# Minibinder design against a YCII-related domain-containing protein

A methionine on a surface loop of the YCII-related domain-containing protein was the most distinctive residue of the site, with a cluster of the starting binder's phenylalanines gathered around it. Nearby lay a helix and several strands rich in glycine and alanine. The binder, an 83-residue minibinder, met this surface mainly through its first helix.

Target sequence: MRVMVMVKATPSSEAGAMPDGQLLADMGRYNEELVKAGVMLAGEGLHPSSRGVRVRFSGSTRTVTDGPFTETHELVAGFWLWQVRSMEEAIEWVRRCPNPMPEDSEIEIRPVFEAEDFGPEFTPELREQEERLRQTLASRG

Starting binder: GFLSEANEFTFKFYASFFVNEEIREALLRIYAFLRNGGEDEGLTYEDLLEMDEDEFYDLFEIDEDAPQAEKAYEFFRVFVEMR

Modelled complex:
Amino acid sequence: MRVMVMVKATPSSEAGAMPDGQLLADMGRYNEELVKAGVMLAGEGLHPSSRGVRVRFSGSTRTVTDGPFTETHELVAGFWLWQVRSMEEAIEWVRRCPNPMPEDSEIEIRPVFEAEDFGPEFTPELREQEERLRQTLASRG
Amino acid sequence: GFLSEANEFTFKFYASFFVNEEIREALLRIYAFLRNGGEDEGLTYEDLLEMDEDEFYDLFEIDEDAPQAEKAYEFFRVFVEMR
């Protein structure tokens, strides 16, 4: 199964406050373990919400709101995409993660929607097509 | 190169904390340098370990007075040392 693993924002990440070298080194070693286990499919950091924009949909209305946004722990500072055998494995990997922030923080784990979640209408032919498309997109970098 | 696949992800994650535009542009040069190896510049791993702030600013074309410039040096040092 694939899971989206979201590192939630903190006051430090929203302010652009760089963590110390020990935190960076600990996270580097942790990410090496993820790669070595074949768990890490992708990972990215996001800019603070001050660089972000929201577009609210309400009927025919589209409202643009520039950041920064409140509710900091609901914001995402970065993410991974993991290949794991189960949610229990994903939780165990996150338990072993060093705190990625220089303050109390939170990581959210959410299953990625898979082909079998569509039910019986999702035929073998459609699964094969979807897999070829993913492989094509991955090969482009 | 001086970046493993894992360290590329770690670099990208924490690079996002830099907000100054000059430093962000320099981070692209730093990333490319670390990913492709300092060998194109004739530098050894030992040369990178011994690089001071002034040499770092010169190599990556960073104004030492730019906001977060010292933090960019500390950030670079960590990834060299994690090699």
């Amino acid at each position: 199964m694939r899971v989206m693993v979201m590192v939630k924002a903190t006051p430090s990440s929203e302010a652009g406050a760089m963590p110390d070298g020990q935190l960076l080194a600990d996270m580097g070693r942790y990410n090496e373990e993820l790669v070595k286990a074949g768990v890490m499919l992708a990972g990215e950091g996001l800019h603070p919400s001050s660089r972000g924009v929201r577009v609210r949909f309400s009927g025919s209305t589209r409202t643009v709101t520039d950041g920064p946004f409140t509710e900091t722990h609901e914001l995402v500072a970065g993410f991974w995409l993991w290949q794991v055998r189960s949610m229990e494995e994903a939780i165990e990997w996150v338990r072993r993660c060093p705190n990625p922030m220089p303050e109390d923080s939170e990581i959210e784990i959410r299953p990625v929607f898979e082909a079998e979640d569509f039910g019986p209408e999702f035929t073998p032919e459609l699964r094969e097509q979807e897999e070829r498309l993913r492989q094509t997109l991955a090969s482009r970098g | 190169g001086f970046l493993s696949e894992a360290n590329e992800f770690t670099f990208k994650f924490y690079a996002s904390f830099f907000v100054n535009e000059e430093i962000r542009e320099a981070l692209l040069r730093i990333y490319a340098f670390l990913r492709n190896g300092g060998e194109d510049e004739g530098l050894t791993y030992e040369d990178l370990l011994e690089m001071d702030e002034d040499e770092f600013y010169d190599l990556f074309e960073i104004d030492e007075d730019a906001p977060q410039a010292e933090k960019a040096y500390e950030f670079f040092r960590v990834f060299v040392e994690m090699r």

All structures and binding effects described here were computed, and none was measured. In each round, a script made replacements in the best design so far, called the parent, and the result was compared with that parent.

Round 1. F17W enlarged an aromatic residue in binder helix 1 that had rested against target S13, G16, M18, P19 and M101. Computed binding went up, and the variant became the parent. The tryptophan gave up G16 but reached A17 and P102, while binder S16 gained a backbone hydrogen bond to target H47. The broader ring probably covered more of the methionine- and proline-rich surface formed by the target's loops.

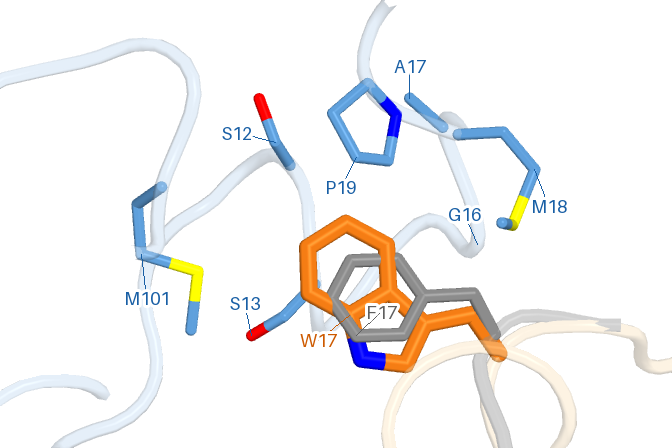
F17W beside target S13, M18, P19 and M101, with the old side chain in gray, the new one in orange and target residues in blue. The close-ups each come from a single predicted structure, whose polar contacts are dashed; some don't hold up in repeat predictions, and the text doesn't count them.

Round 2. F13Y added a hydroxyl to a helix 1 ring that lay on target V7, G45, A77 and G78. The result was a large predicted loss, and F13 stayed. The tyrosine touched E44 and no longer touched A77. These small, nonpolar strand residues seemed to form a close-fitting floor, where a hydroxyl would need extra room and be hard to satisfy with hydrogen bonds.

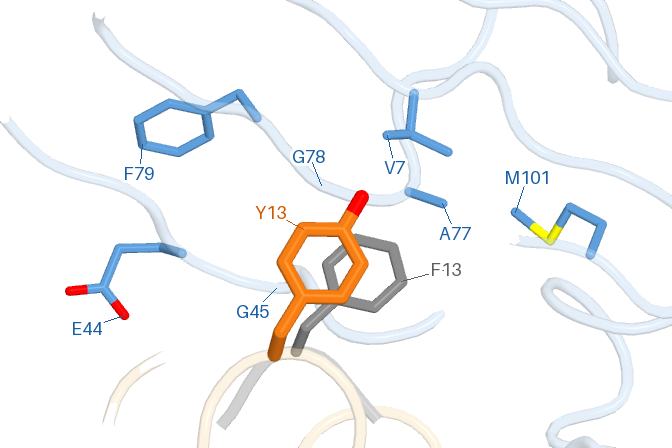
F13Y with target V7, E44, G45, A77 and G78.

Round 3. T10W replaced a helix 1 threonine that sat against M27 and G28 of the target helix and hydrogen-bonded to N31. This design ranked far lower and was dropped. It could not be placed on the target with confidence, so its contacts were unknown. A plausible explanation was that the two helices approached too closely here to admit an indole ring.

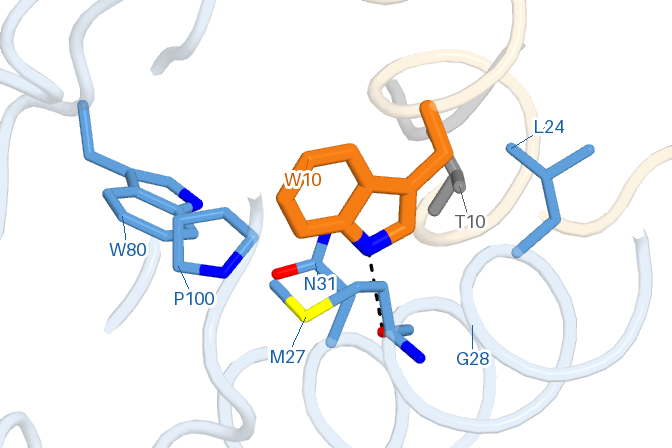
T10W with target M27, G28 and N31.

Round 4. S16Q lengthened a helix 1 serine that hydrogen-bonded to the backbone of target L46 and, through its own backbone, to H47. Predicted binding was weaker, so the serine was retained. Glutamine touched G45, L46 and H47 but made neither hydrogen bond. Its polar group probably lay too far out to pair with a backbone so close by.

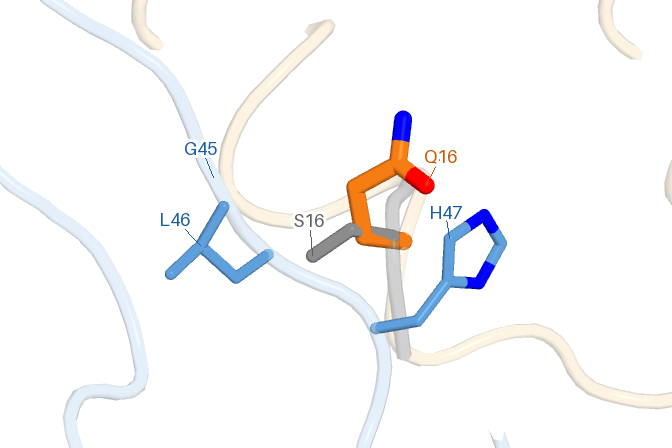
S16Q with target G45, L46 and H47.

Round 5. F13V put a small, branched side chain in place of the ring covering target V7, G45, A77 and G78. Computed binding went down sharply, and the parent was unchanged. Valine reached only G45, presumably leaving a hollow over the strands. Together with round 2, this suggested that the position needed both the reach of phenylalanine and its nonpolar tip.

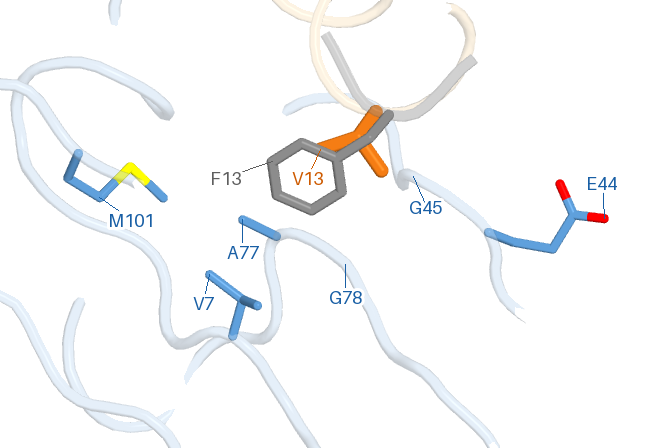
F13V with target V7, G45, A77 and G78.

Round 6. F9Y+R24N altered a helix 1 ring that touched target M40 and G43, and a helix 2 arginine that lay near the like charge of target R51. The pair ranked higher, and both replacements were carried forward. Y9 added contact with target A42, while N24 only grazed H47 and R51. Binder S16 lost some packing against H47. Wider coverage and relief of charge repulsion were both plausible benefits, but this round could not separate them.

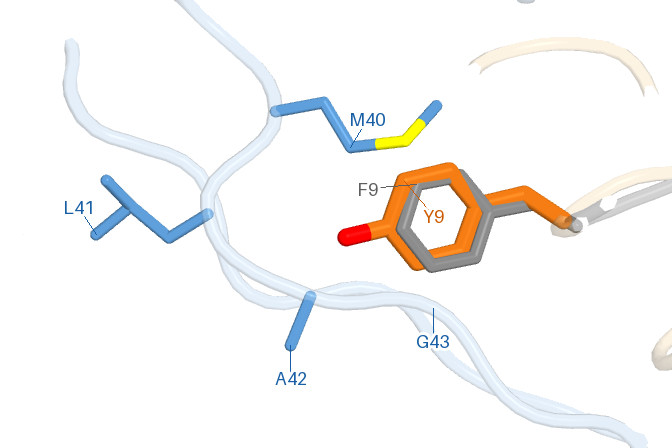
F9Y with target M40, L41, A42 and G43.

Round 7. S16E introduced an acid at the serine that touched target G45 and L46 and formed hydrogen bonds with L46 and H47. It was predicted to diminish binding and was not kept. Glutamate preserved the backbone bond to H47 and added a side-chain bond to it, but the bond to L46 disappeared. Binder W17 also lost touch with target S12, and binder V19 with target P48. As with glutamine, a longer side chain seemed a poor substitute for serine's short link to L46.

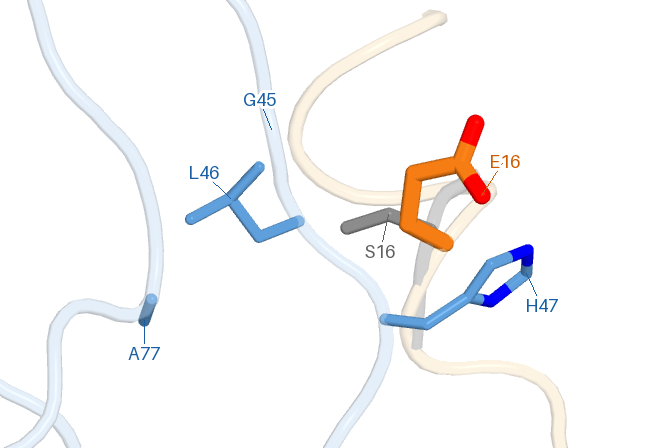
S16E with target G45, L46, H47 and A77.

Round 8. T10Q+Y14M changed neighboring turns of helix 1. T10 had touched target M27 and G28 and bonded to N31; Y14 had lain among M18, P19, L23, L24 and M27 and bonded to the backbone of P100. Predicted binding was much weaker, and both replacements were discarded. No reliable bound arrangement emerged. Glutamine may have crowded the target helix, and methionine lacked tyrosine's ring and hydroxyl, but the blame could not be assigned to either.

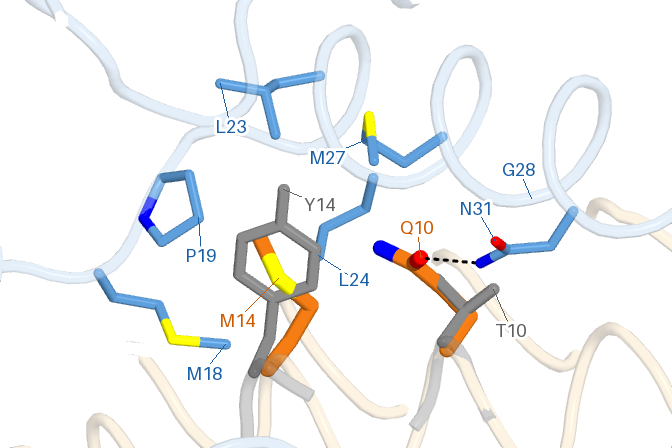
T10Q+Y14M with target P19, L23, L24, M27, G28 and N31.

Round 9. V19T+L27A changed a binder loop valine that touched target P48 and a helix 2 leucine that had no lasting contact with the target. The outcome was a predicted gain, making this design the parent. T19 only brushed target A15, G16 and P48, and A27 remained out of contact. Binder K12 gained a hydrogen bond to the backbone of target G43. A small shift in how the binder sat was possible, but the contacts did not clearly explain the gain or identify its source.

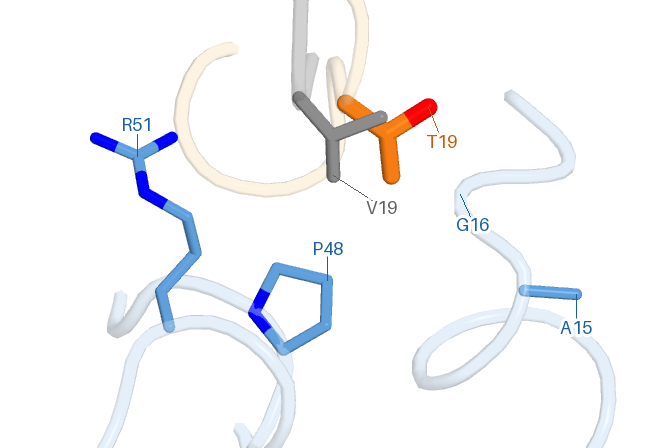
V19T with target A15, G16, P48 and R51.

Round 10. S16P+F18Y replaced the serine bonded to target L46 and H47, along with a binder loop phenylalanine resting on target M18. The design ranked lower and was set aside. Y18 still touched M18, and P16 kept the backbone bond to H47, but the L46 bond was lost, as was the one from binder K12 to target G43. Proline has no hydroxyl and can distort a helix, making it the likelier cause, although the two replacements were not tested separately.

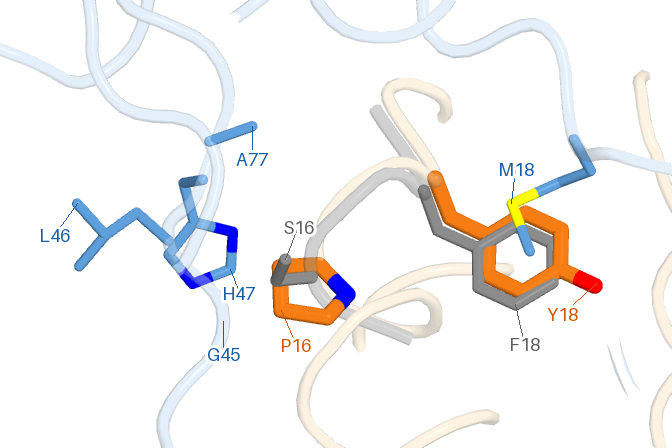
S16P+F18Y with target M18, G45, L46 and H47.

Round 11. T10I substituted a larger, nonpolar branched residue for the threonine that touched target M27 and G28 and bonded to N31. Computed binding went down, and T10 remained. Isoleucine packed against M27 and N31 but lost the G28 contact and the hydrogen bond. The backbone of binder A6 picked up a bond to N31, while binder K12 lost its bond to G43. Along with the other variants here, this pointed to a tight space suited to a small polar residue.

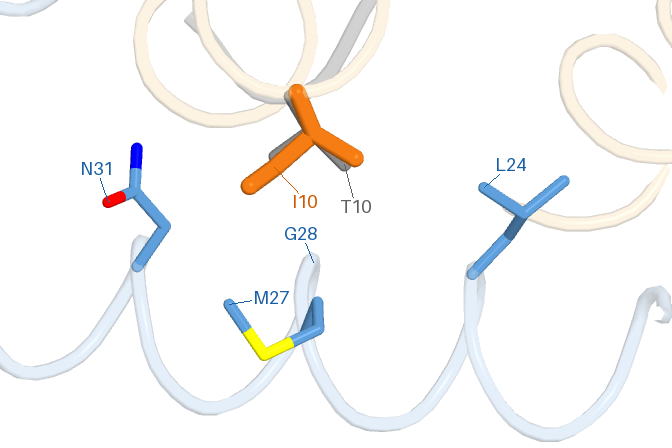
T10I with target L24, M27, G28 and N31.

Round 12. W17M exchanged the ring spanning target S12, S13, A17, M18, P19, M101 and P102 for a flexible chain. It brought a predicted loss, so the tryptophan stayed. Methionine reached only S13 and M101. Binder Y9 traded target A42 for N31, E44 and a bond to the backbone of F79, and binder K12 lost its G43 bond. The new contacts apparently could not make up for uncovering the target's loops.

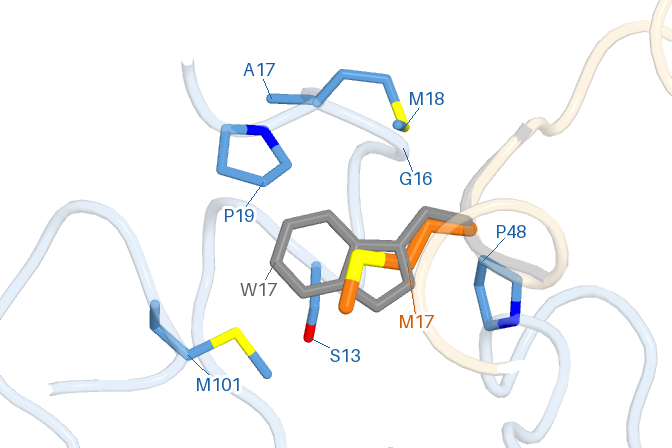
W17M with target S13, A17, M18, P19 and M101.

Round 13. Y9L removed the aromatic ring lying on target M40, A42 and G43. Predicted binding was about the same, and the parent kept Y9. Leucine held on to M40 and G43, though the A42 contact and the bond from binder K12 to target G43 were lost. Neither therefore seemed essential, and a sizable hydrophobic residue appeared sufficient here. This hinted, without proving it, that R24N had mattered more in round 6.

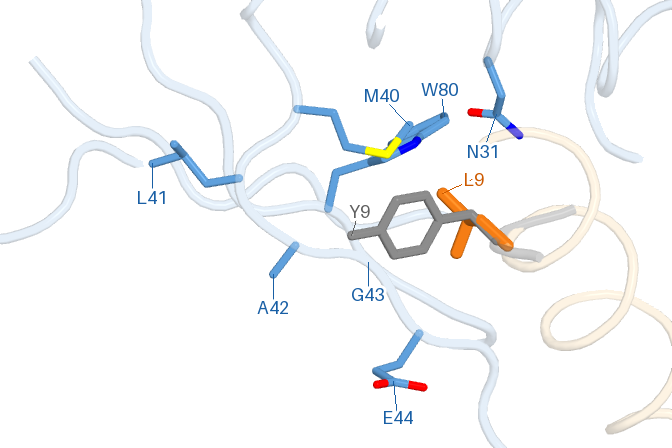
Y9L with target M40, A42 and G43.

Round 14. K12L+F18W replaced a helix 1 lysine that formed a salt bridge with target E44 and bonded to G43, together with the loop ring on target M18. The combination was predicted to diminish binding and was not adopted. L12 made only marginal contact with target G45, and W18 found no partner beyond M18. Losing the salt bridge was the most evident cost, though the tryptophan may also have contributed.

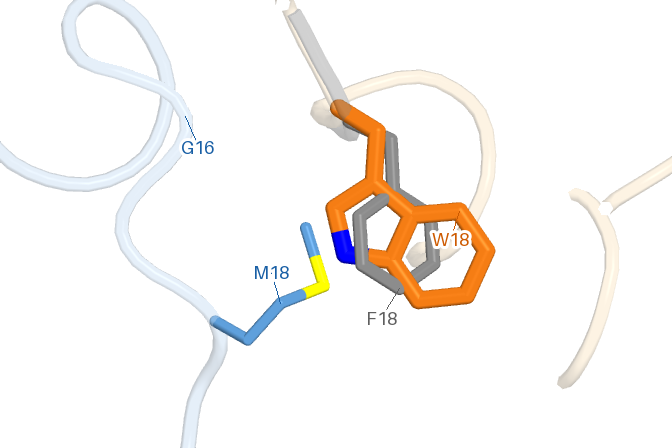
F18W with target G16 and M18.

Round 15. V78A trimmed a valine in binder helix 5 that rested on target G21 and L24. It was predicted to boost binding, and the variant became the parent. Alanine scarcely touched those residues, but binder F79 and M82 now both packed against target L24. The smaller side chain probably let helix 5 settle so that its larger neighbors could reach the leucine.

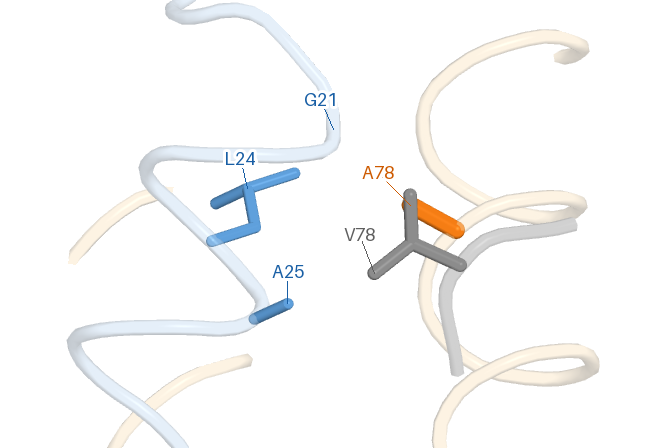
V78A with target G21, L24 and A25.

Round 16. N7L+W17R changed a helix 1 asparagine that grazed target G28, and the tryptophan spread over the loops around target M18 and M101. Predicted binding was weaker, and neither replacement was kept. L7 likewise only grazed G28. R17 touched target S13, G16 and M18 and bonded to the backbones of L46 and A77, but lost P19, M101 and P102 among other contacts. Binder S16 regained packing on target H47, while binder F13 lost target A77. Giving up broad ring contact was the likely cost, consistent with round 12, although W17R was not tested alone.

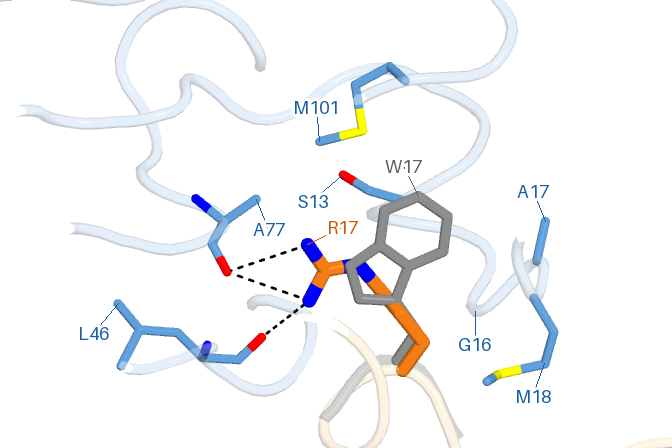
W17R with target S13, G16, M18, L46, A77 and M101.

Round 17. N7F placed a ring at the asparagine that only skimmed target G28. The design ranked lower, and N7 was retained. Phenylalanine packed against G28, but binder F79 lost contact with target L24. The added bulk may have disturbed the seating of helix 5, trading a useful hydrophobic contact for a poorer one.

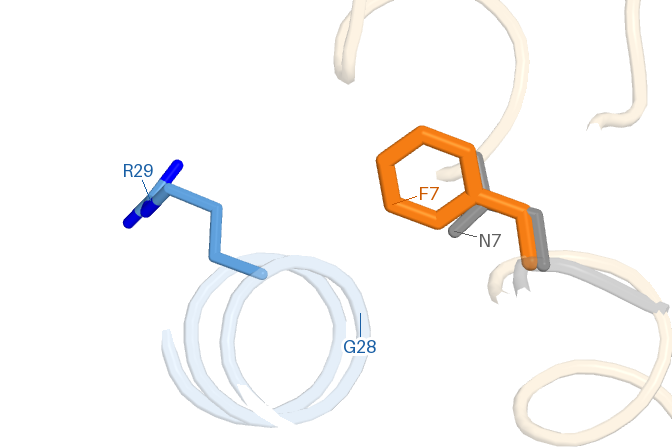
N7F with target G28 and R29.

The best design overall came from round 15 and carried F9Y+F17W+V19T+R24N+L27A+V78A. It ranked far higher than the starting binder, and its interface was predicted with confidence. In that model, binder N24 hydrogen-bonded to target R51.

Final binder: GFLSEANEYTFKFYASWFTNEEINEAALRIYAFLRNGGEDEGLTYEDLLEMDEDEFYDLFEIDEDAPQAEKAYEFFRAFVEMR

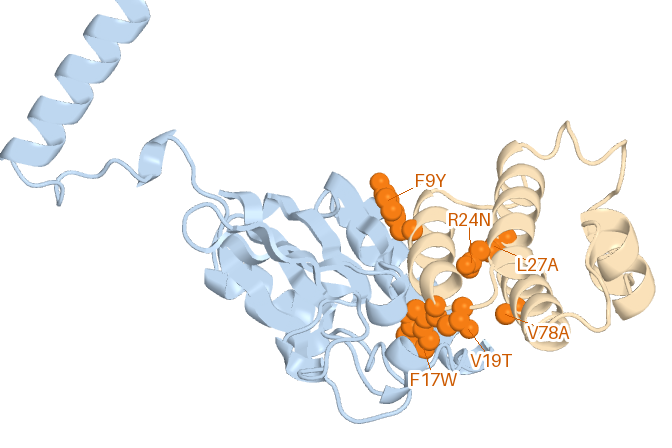
The final complex, with the target in pale blue, the binder in pale orange and side chains that differ from the start as orange spheres.

The predictions favored an interface carried by binder helix 1, with side chains closely matched to the space available. Position 13 needed phenylalanine over target V7, G45, A77 and G78, and position 17 did best with tryptophan across M18, P19, M101 and P102. Small hydroxyl residues suited the close approaches: T10 for target N31 and S16 for the L46 backbone. Binder Y14, between the target helix and P100, and K12, paired with target E44, appeared worth preserving, though each was changed only alongside another residue. Position 9 accepted tyrosine or leucine.

Outside helix 1, the predictions favored alanine at position 78, with binder F75, F79 and M82 packing on target L24, and more tentatively a neutral residue at position 24 near target R51. They argued against larger side chains at binder positions 10 and 16, a hydroxyl or a small residue at 13, loss of the ring at 17, and added bulk at 7.